# Recognition of Staphylococcus VraC by a designed minibinder

The target is the Staphylococcus protein VraC, or possibly one domain of it.

Target sequence: MRYSLKSGANETREFKFHSEDVRIYCSVIGKEYDGTVPPLMCAKLWPKFKMFQIFKGEAIRLVRTNVELFENLESDIQYCAYLTHKKSEKVKQFDRFIFKLEINKNNKTRMIIEQTFISEDGIYGF

The binder is a 76-residue miniprotein.

Starting sequence: QPLPRMNIDNPELMRLVMESLKSPEMQEKAMKIISVLAKDLDGDDIVEMALKNPALFSLLLAAAAEVPEFKEKFIQ

The predicted pose of the binder on its target:
Amino acid sequence: MRYSLKSGANETREFKFHSEDVRIYCSVIGKEYDGTVPPLMCAKLWPKFKMFQIFKGEAIRLVRTNVELFENLESDIQYCAYLTHKKSEKVKQFDRFIFKLEINKNNKTRMIIEQTFISEDGIYGF
Amino acid sequence: QPLPRMNIDNPELMRLVMESLKSPEMQEKAMKIISVLAKDLDGDDIVEMALKNPALFSLLLAAAAEVPEFKEKFIQ
Repeated sequence: MRYSLKSGANETREFKFHSEDVRIYCSVIGKEYDGTVPPLMCAKLWPKFKMFQIFKGEAIRLVRTNVELFENLESDIQYCAYLTHKKSEKVKQFDRFIFKLEINKNNKTRMIIEQTFISEDGIYGF
Repeated sequence: QPLPRMNIDNPELMRLVMESLKSPEMQEKAMKIISVLAKDLDGDDIVEMALKNPALFSLLLAAAAEVPEFKEKFIQ
């Protein structure tokens, strides 16, 4: 097995969540729509990044999600999303991958989502 | 001033979701979450996604942490 050491690799994409879609998501999760976008709706953004496509077809699963919300995201507002591969490392018999998704508007960070994945011989029992 | 923070143990969330699937209401809710988040993606087949892209499947399922019944367990 070969690991790639890529520090600071990133991708940037502009995005907007339309209020119609946010209303539907809120209804499904059981949250009253208030014009803001629930943070984990950002999961929709990950397939748009080329960097994430490296996981297609791999036995990789999510094991940790951290969200820091500095300011609520609003429906119908355009934001900039930065996906950064922070690190890959060997932990016992599996590989661990840490990614940061940062949402910005007007040079201010609105939210950071950090997600950790592991591959193959996970120690964690399902 | 302090906005919510989430610190989610995703395997534990999955365990709680699976325990809740004995409820038809929770089964329907979990399926709707994935359907809504995957609406604009290629391949509408959730089973195919789980097999071919488990990383994406686990990302979409993490949104269940925002369901009120689970939220209090992961926002601590």

The site on VraC combines a strand, running from I60 to L69, with a largely nonpolar helical surface that includes Y25, V28, I29, A43, W46, P47 and F52. The starting binder pairs its own strand with the target's and lays its second and fourth helices on that surface.

All structures and outcomes here are computed predictions, untested by experiment. Each design is made from, and compared with, the best so far, called the incumbent.

## Design 1: L37W, A65I

With L37W and A65I applied, predicted binding is greatly reduced. Binder L37 originally rests against target Y25, M41 and K44, while binder A65 only grazes target L40. The mutant cannot be placed reliably, so crowding by the larger side chains is only a guess. The starting design remains the incumbent.

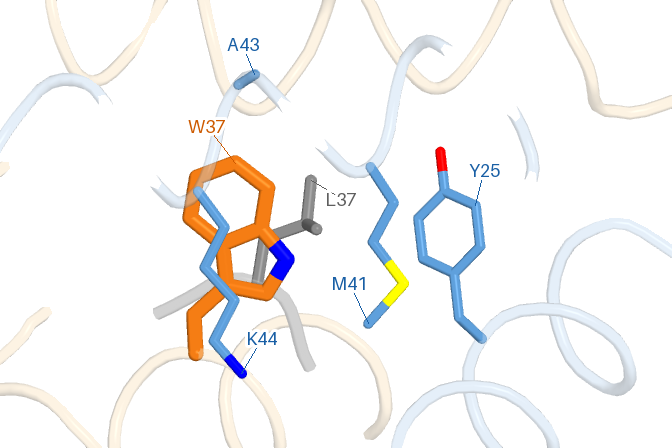
L37W beside target Y25, M41 and K44, with the old side chain gray, the new one orange and target residues blue. In every panel, a dashed line is a polar contact in that particular model; only those that persist from model to model count as bonds in the text.

## Design 2: N7Q, K32Y

If N7Q and K32Y are introduced, binding is predicted to weaken. Glutamine, one methylene longer, loses the hydrogen bond that binder N7 makes to target R64. Tyrosine at 32 meets target V28 as lysine did, so the lost bond is the more visible cost. Neither mutation is kept.

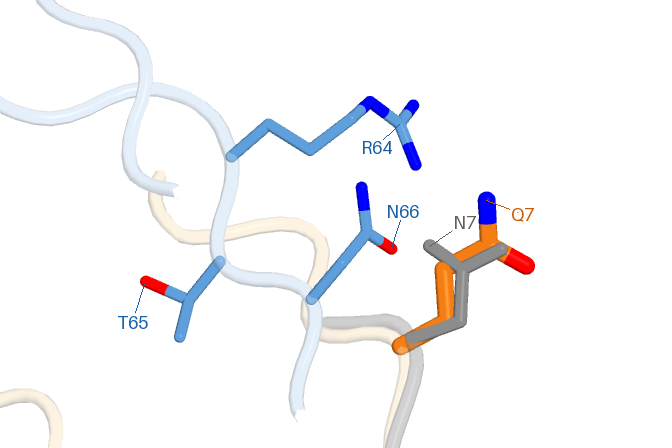
N7Q beside target R64, T65 and N66.

## Design 3: P4L, L59I

Together, P4L and L59I push predicted binding upward. Leucine at 4 has the backbone NH that proline lacks; it forms a backbone hydrogen bond with target L69 and contacts both L69 and P39. Isoleucine at 59 keeps the target's aromatic cluster of W46, F52 and F117 and adds A43. Either could account for the gain, which comes despite a lost backbone bond between binder A55 and target I60. This design becomes the incumbent.

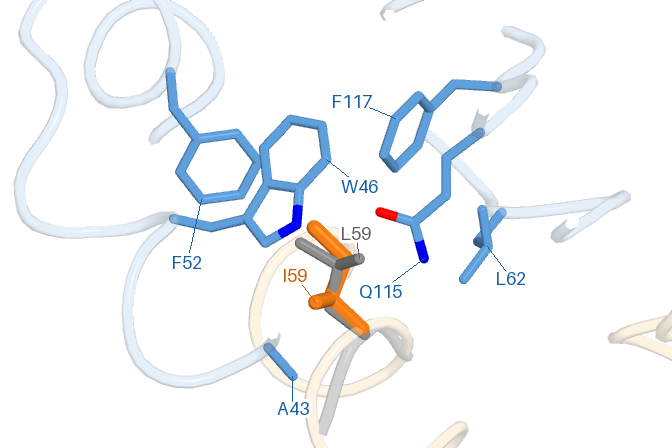
L59I among target A43, W46, F52 and F117.

## Design 4: P11D, N53D

Under the P11D and N53D variant, the modelled interaction is favoured. Aspartate at 11, in the first helix, retains contact with target V63 and adds a salt bridge to R61, a plausible source of the gain. Binder loop residue 53 stays at the fringe of target K56 and G57. Both mutations are carried forward.

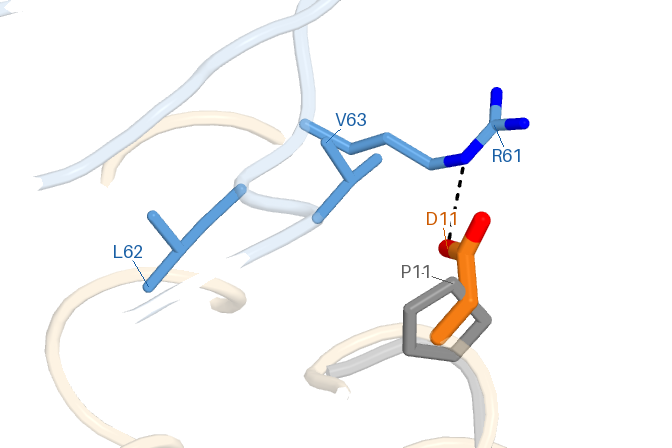
P11D beside target R61 and V63.

## Design 5: R5D, D53P, V67A

There is reason to expect that R5D, D53P and V67A make binding much weaker. Binder R5 forms a salt bridge with target E68, which an acid cannot replace. Alanine at 67 scarcely reaches target I29, and proline at 53 holds no lasting contact. The losses may add up, and the incumbent stands.

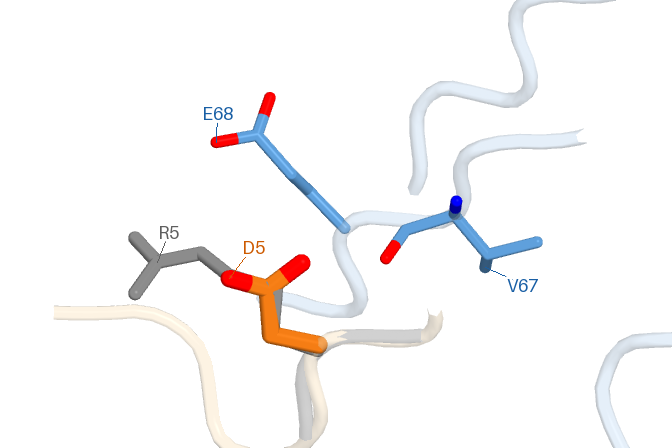
R5D beside target V67 and E68.

## Design 6: D11P, A63S

With D11P and A63S applied, computed binding is reduced. Restoring proline removes the salt bridge to target R61, which fits the idea that this charge pair helps. However, serine at 63 also sets a polar group against target Y25, and binder S58 loses its hydrogen bond to the backbone of target L62. Both mutations are dropped.

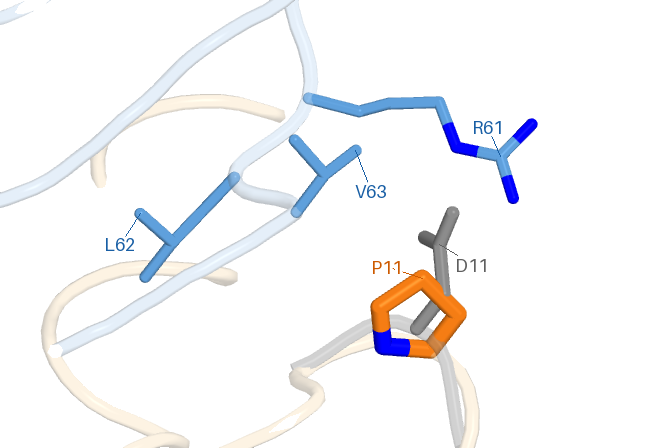
D11P beside target R61 and V63.

## Design 7: L4F, V36A

If L4F and V36A are introduced, binding is expected to weaken. Phenylalanine preserves the backbone bond to target L69. Alanine at 36, in the second helix, gives up valine's packing against target D21, I24 and Y25, and a new backbone hydrogen bond to target K44 apparently fails to compensate. The incumbent is unchanged.

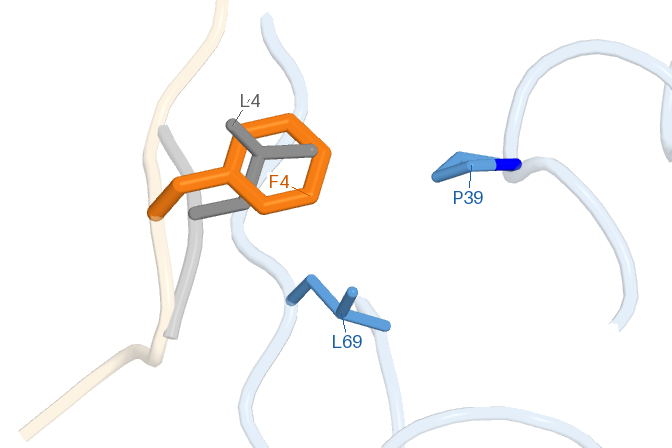
L4F beside target P39 and L69.

## Design 8: K29E, L56V, S58T

K29E, L56V and S58T push modelled binding downward. Each thins the interface: glutamate at 29 leaves target V28, the shorter valine at 56 keeps target F52 but misses P47, and threonine at 58 loses serine's hydrogen bond to the backbone of target L62. None is retained.

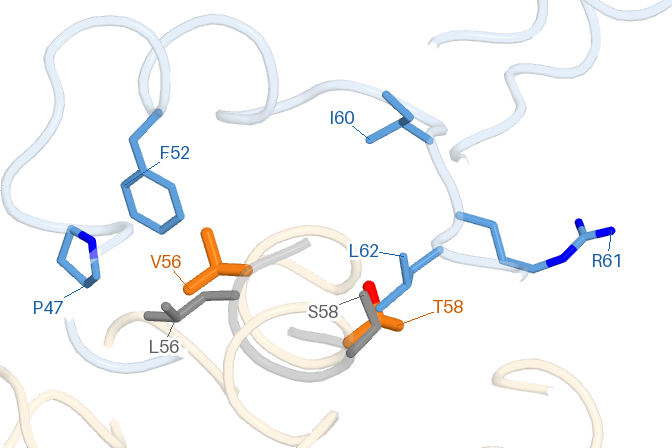
L56V and S58T near target P47, F52 and L62.

## Design 9: P54L, L56R

Under the P54L and L56R variant, interaction is predicted to be disfavoured. Leucine at 54 gains contact with target I60 and R61, but arginine at 56 keeps only target P47 and loses F52. A charge probably suits this nonpolar patch poorly, and proline may help start the fourth helix. The incumbent holds.

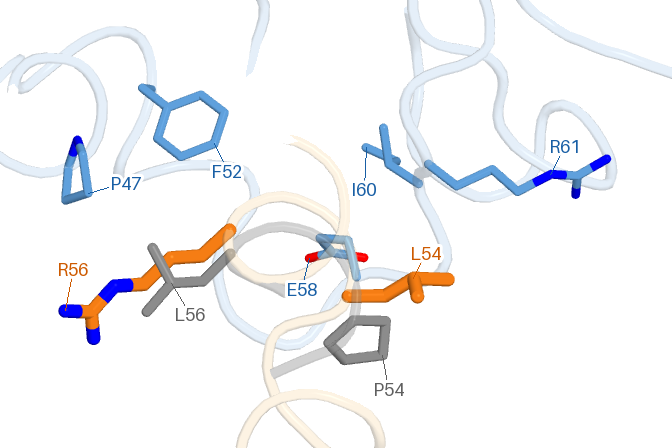
P54L and L56R near target P47, F52, I60 and R61.

## Design 10: M6G, D9K, I59Y

M6G, D9K and I59Y can be expected to make binding far weaker. Glycine at 6 keeps the backbone bond to target V67 but forfeits methionine's packing against P39, L40 and V67. Lysine at 9 brings a positive charge close to target R64. Tyrosine at 59 hydrogen-bonds to target W46 but loses F52 and F117. Any of these could hurt, and all are discarded.

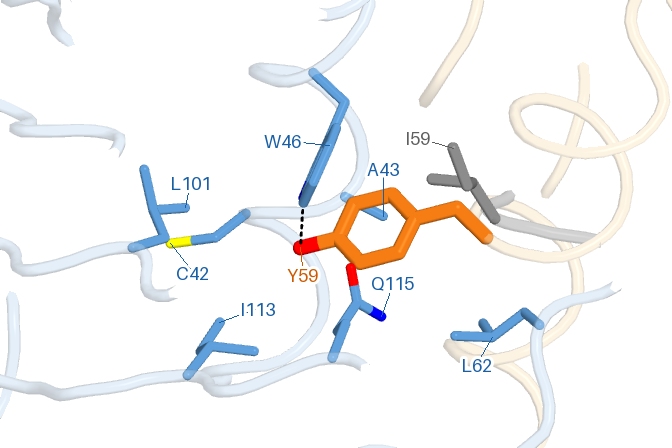
I59Y among target A43, W46, L62 and Q115.

## Design 11: D53N, I59L

With D53N and I59L applied, predicted binding is roughly maintained. Both restore starting residues: asparagine touches target K56, and leucine loses target A43 while keeping the aromatic cluster. This suggests that P4L and P11D mattered more in their designs, unless the two reversions offset each other. The incumbent keeps D53 and I59.

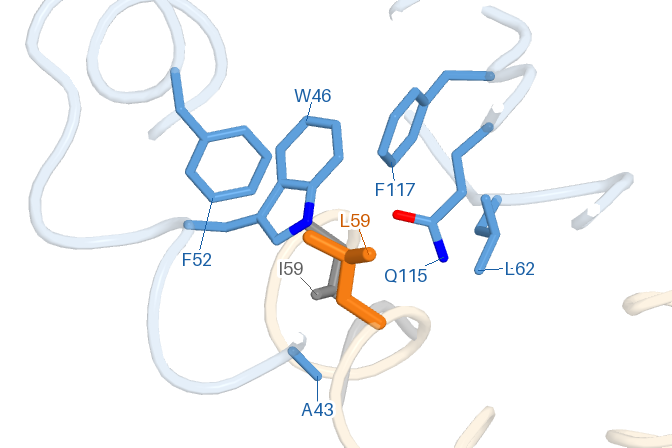
I59L among target A43, W46, F52 and F117.

## Design 12: I8V, I59P

If I8V and I59P are introduced, modelled binding weakens. Valine at 8 stays paired with target T65 but falls short of L40. Proline at 59 still meets the aromatic cluster, though it loses target A43 and may strain the fourth helix. Neither is adopted.

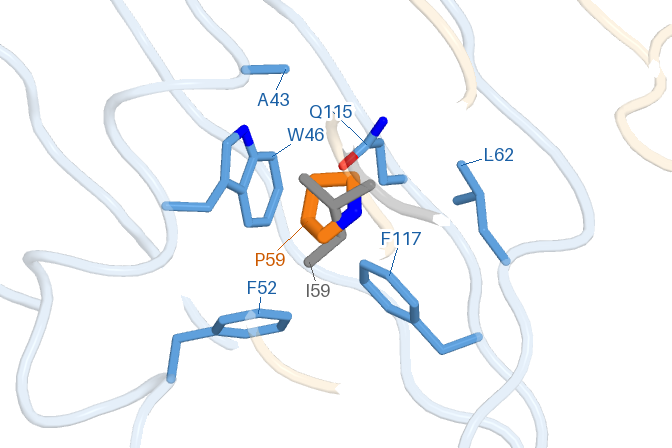
I59P among target A43, W46, F52 and F117.

## Design 13: I8L, P54I

I8L and P54I move computed binding downward. Leucine at 8 reproduces isoleucine's contacts with target L40 and T65, and isoleucine at 54 adds target R61, so the local contacts do not explain the decline. Elsewhere, binder D40 nears the like charge of target D21. The incumbent stays.

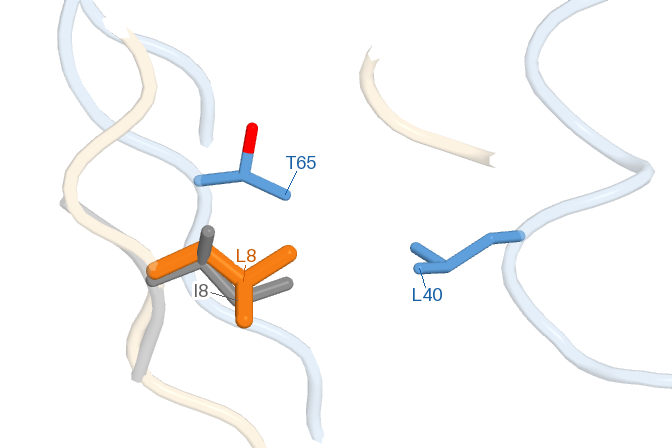
I8L beside target L40 and T65.

## Design 14: I8S, V36K

Under the I8S and V36K variant, the predicted interaction is strongly disfavoured. No dependable arrangement of the complex emerges. The mutations remove two hydrophobic side chains, one facing target L40 and T65 and the other target D21, I24 and Y25, perhaps loosening both parts of the interface at once. Both are rejected.

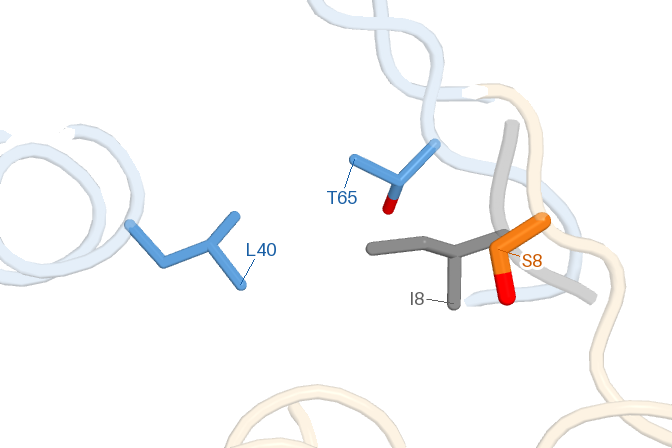
I8S beside target L40 and T65.

## Design 15: L41E, V67L

There is reason to expect that L41E and V67L make binding stronger. Both lie in binder loops. Glutamate at 41 trades contact with target P47 for a hydrogen bond to H18, while the longer leucine at 67 covers target V28 as well as I29. The polar bond, the wider nonpolar contact or both may help. This is the new incumbent.

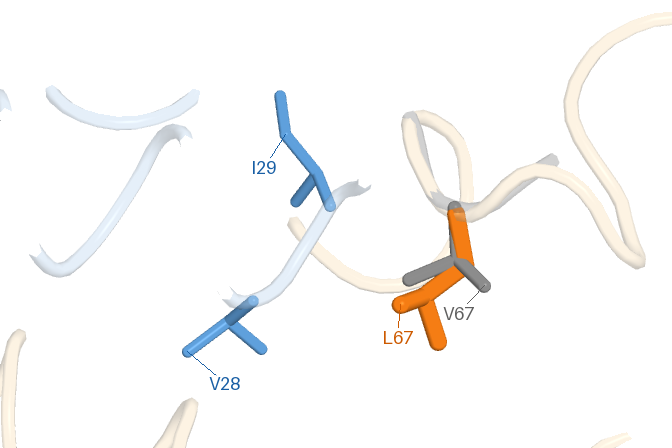
V67L beside target V28 and I29.

## Design 16: I8Q, E41H, L67F

With I8Q, E41H and L67F applied, modelled binding is about the same. Histidine at 41 still meets target H18, and phenylalanine at 67 covers target V28 and I29. Glutamine at 8 loses target L40 but keeps its packing and backbone bond with T65, so this position seems not to require a strictly hydrophobic residue. The incumbent is retained.

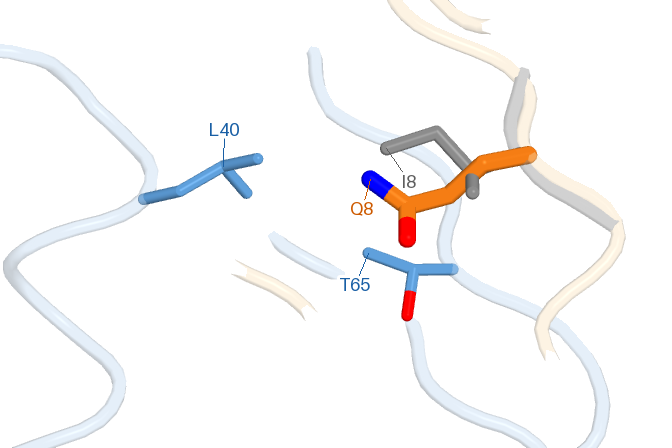
I8Q beside target L40 and T65.

## Design 17: A30V, L60Y, K71R

If A30V, L60Y and K71R are introduced, binding is predicted to improve. Tyrosine at 60 extends from target A43 to P47, and aromatic rings often sit well against proline. Arginine at 71 hydrogen-bonds to the backbone of target I29, whereas lysine had no stable partner. Binder residue 30 makes no persistent target contact in either form. The contributions cannot be separated, and all three mutations are kept.

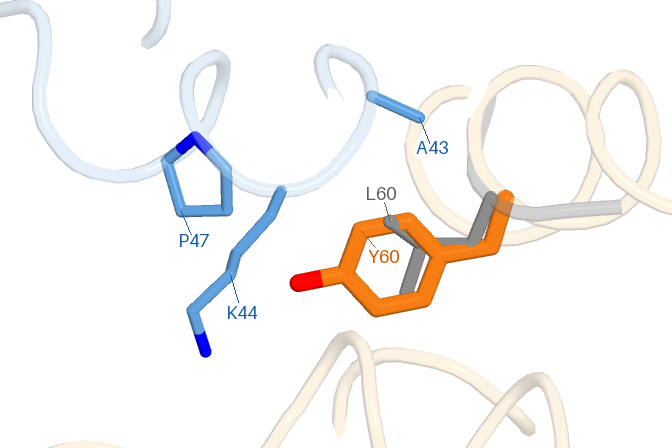
L60Y beside target A43, K44 and P47.

## What VraC asks of a binder

Design 17 is the best overall and is predicted to bind far better than the start, with a confidently modelled interface. It carries P4L, P11D, A30V, L41E, N53D, L59I, L60Y, V67L and K71R.

Final sequence: QPLLRMNIDNDELMRLVMESLKSPEMQEKVMKIISVLAKDEDGDDIVEMALKDPALFSIYLAAAAELPEFREKFIQ

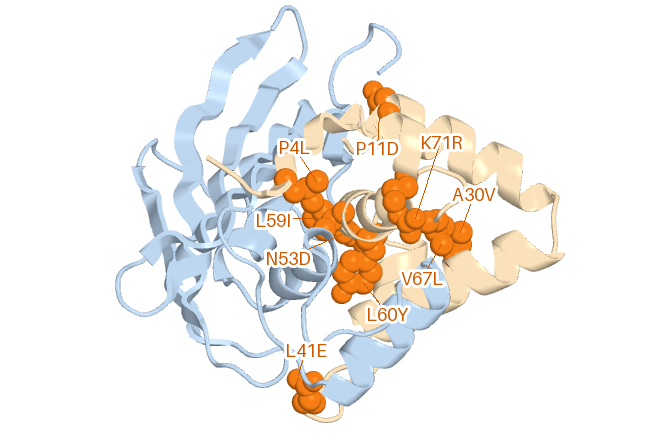
The final complex, with the target pale blue, the binder pale orange and side chains that differ from the start as orange spheres.

Along the target strand, the predictions favour backbone pairing through binder L4, M6, I8 and N10, with nonpolar side chains at 4 and 6. Polar partners line this pairing: binder R5 meets target E68, binder N7 meets target R64, and binder D11 meets target R61.

On the helical surface, they favour hydrophobic residues of fitting size: binder V36 and L37, L56 against target P47 and F52, and isoleucine or leucine at 59 in the aromatic cluster. Leucine or phenylalanine at 67 covers target V28 and I29. The best design also has tyrosine at 60, and its S58, E66 and R71 hydrogen-bond to the target backbone.

The predictions disfavour designs that put like charges near target E68 or R64, shrink binder residues 6, 36, 56 or 67, add charge at 36 or 56, or replace the proline at 54. The same holds for tryptophan at 37 and for tyrosine or proline at 59. Since every mutation is tested alongside others, these preferences remain inferences.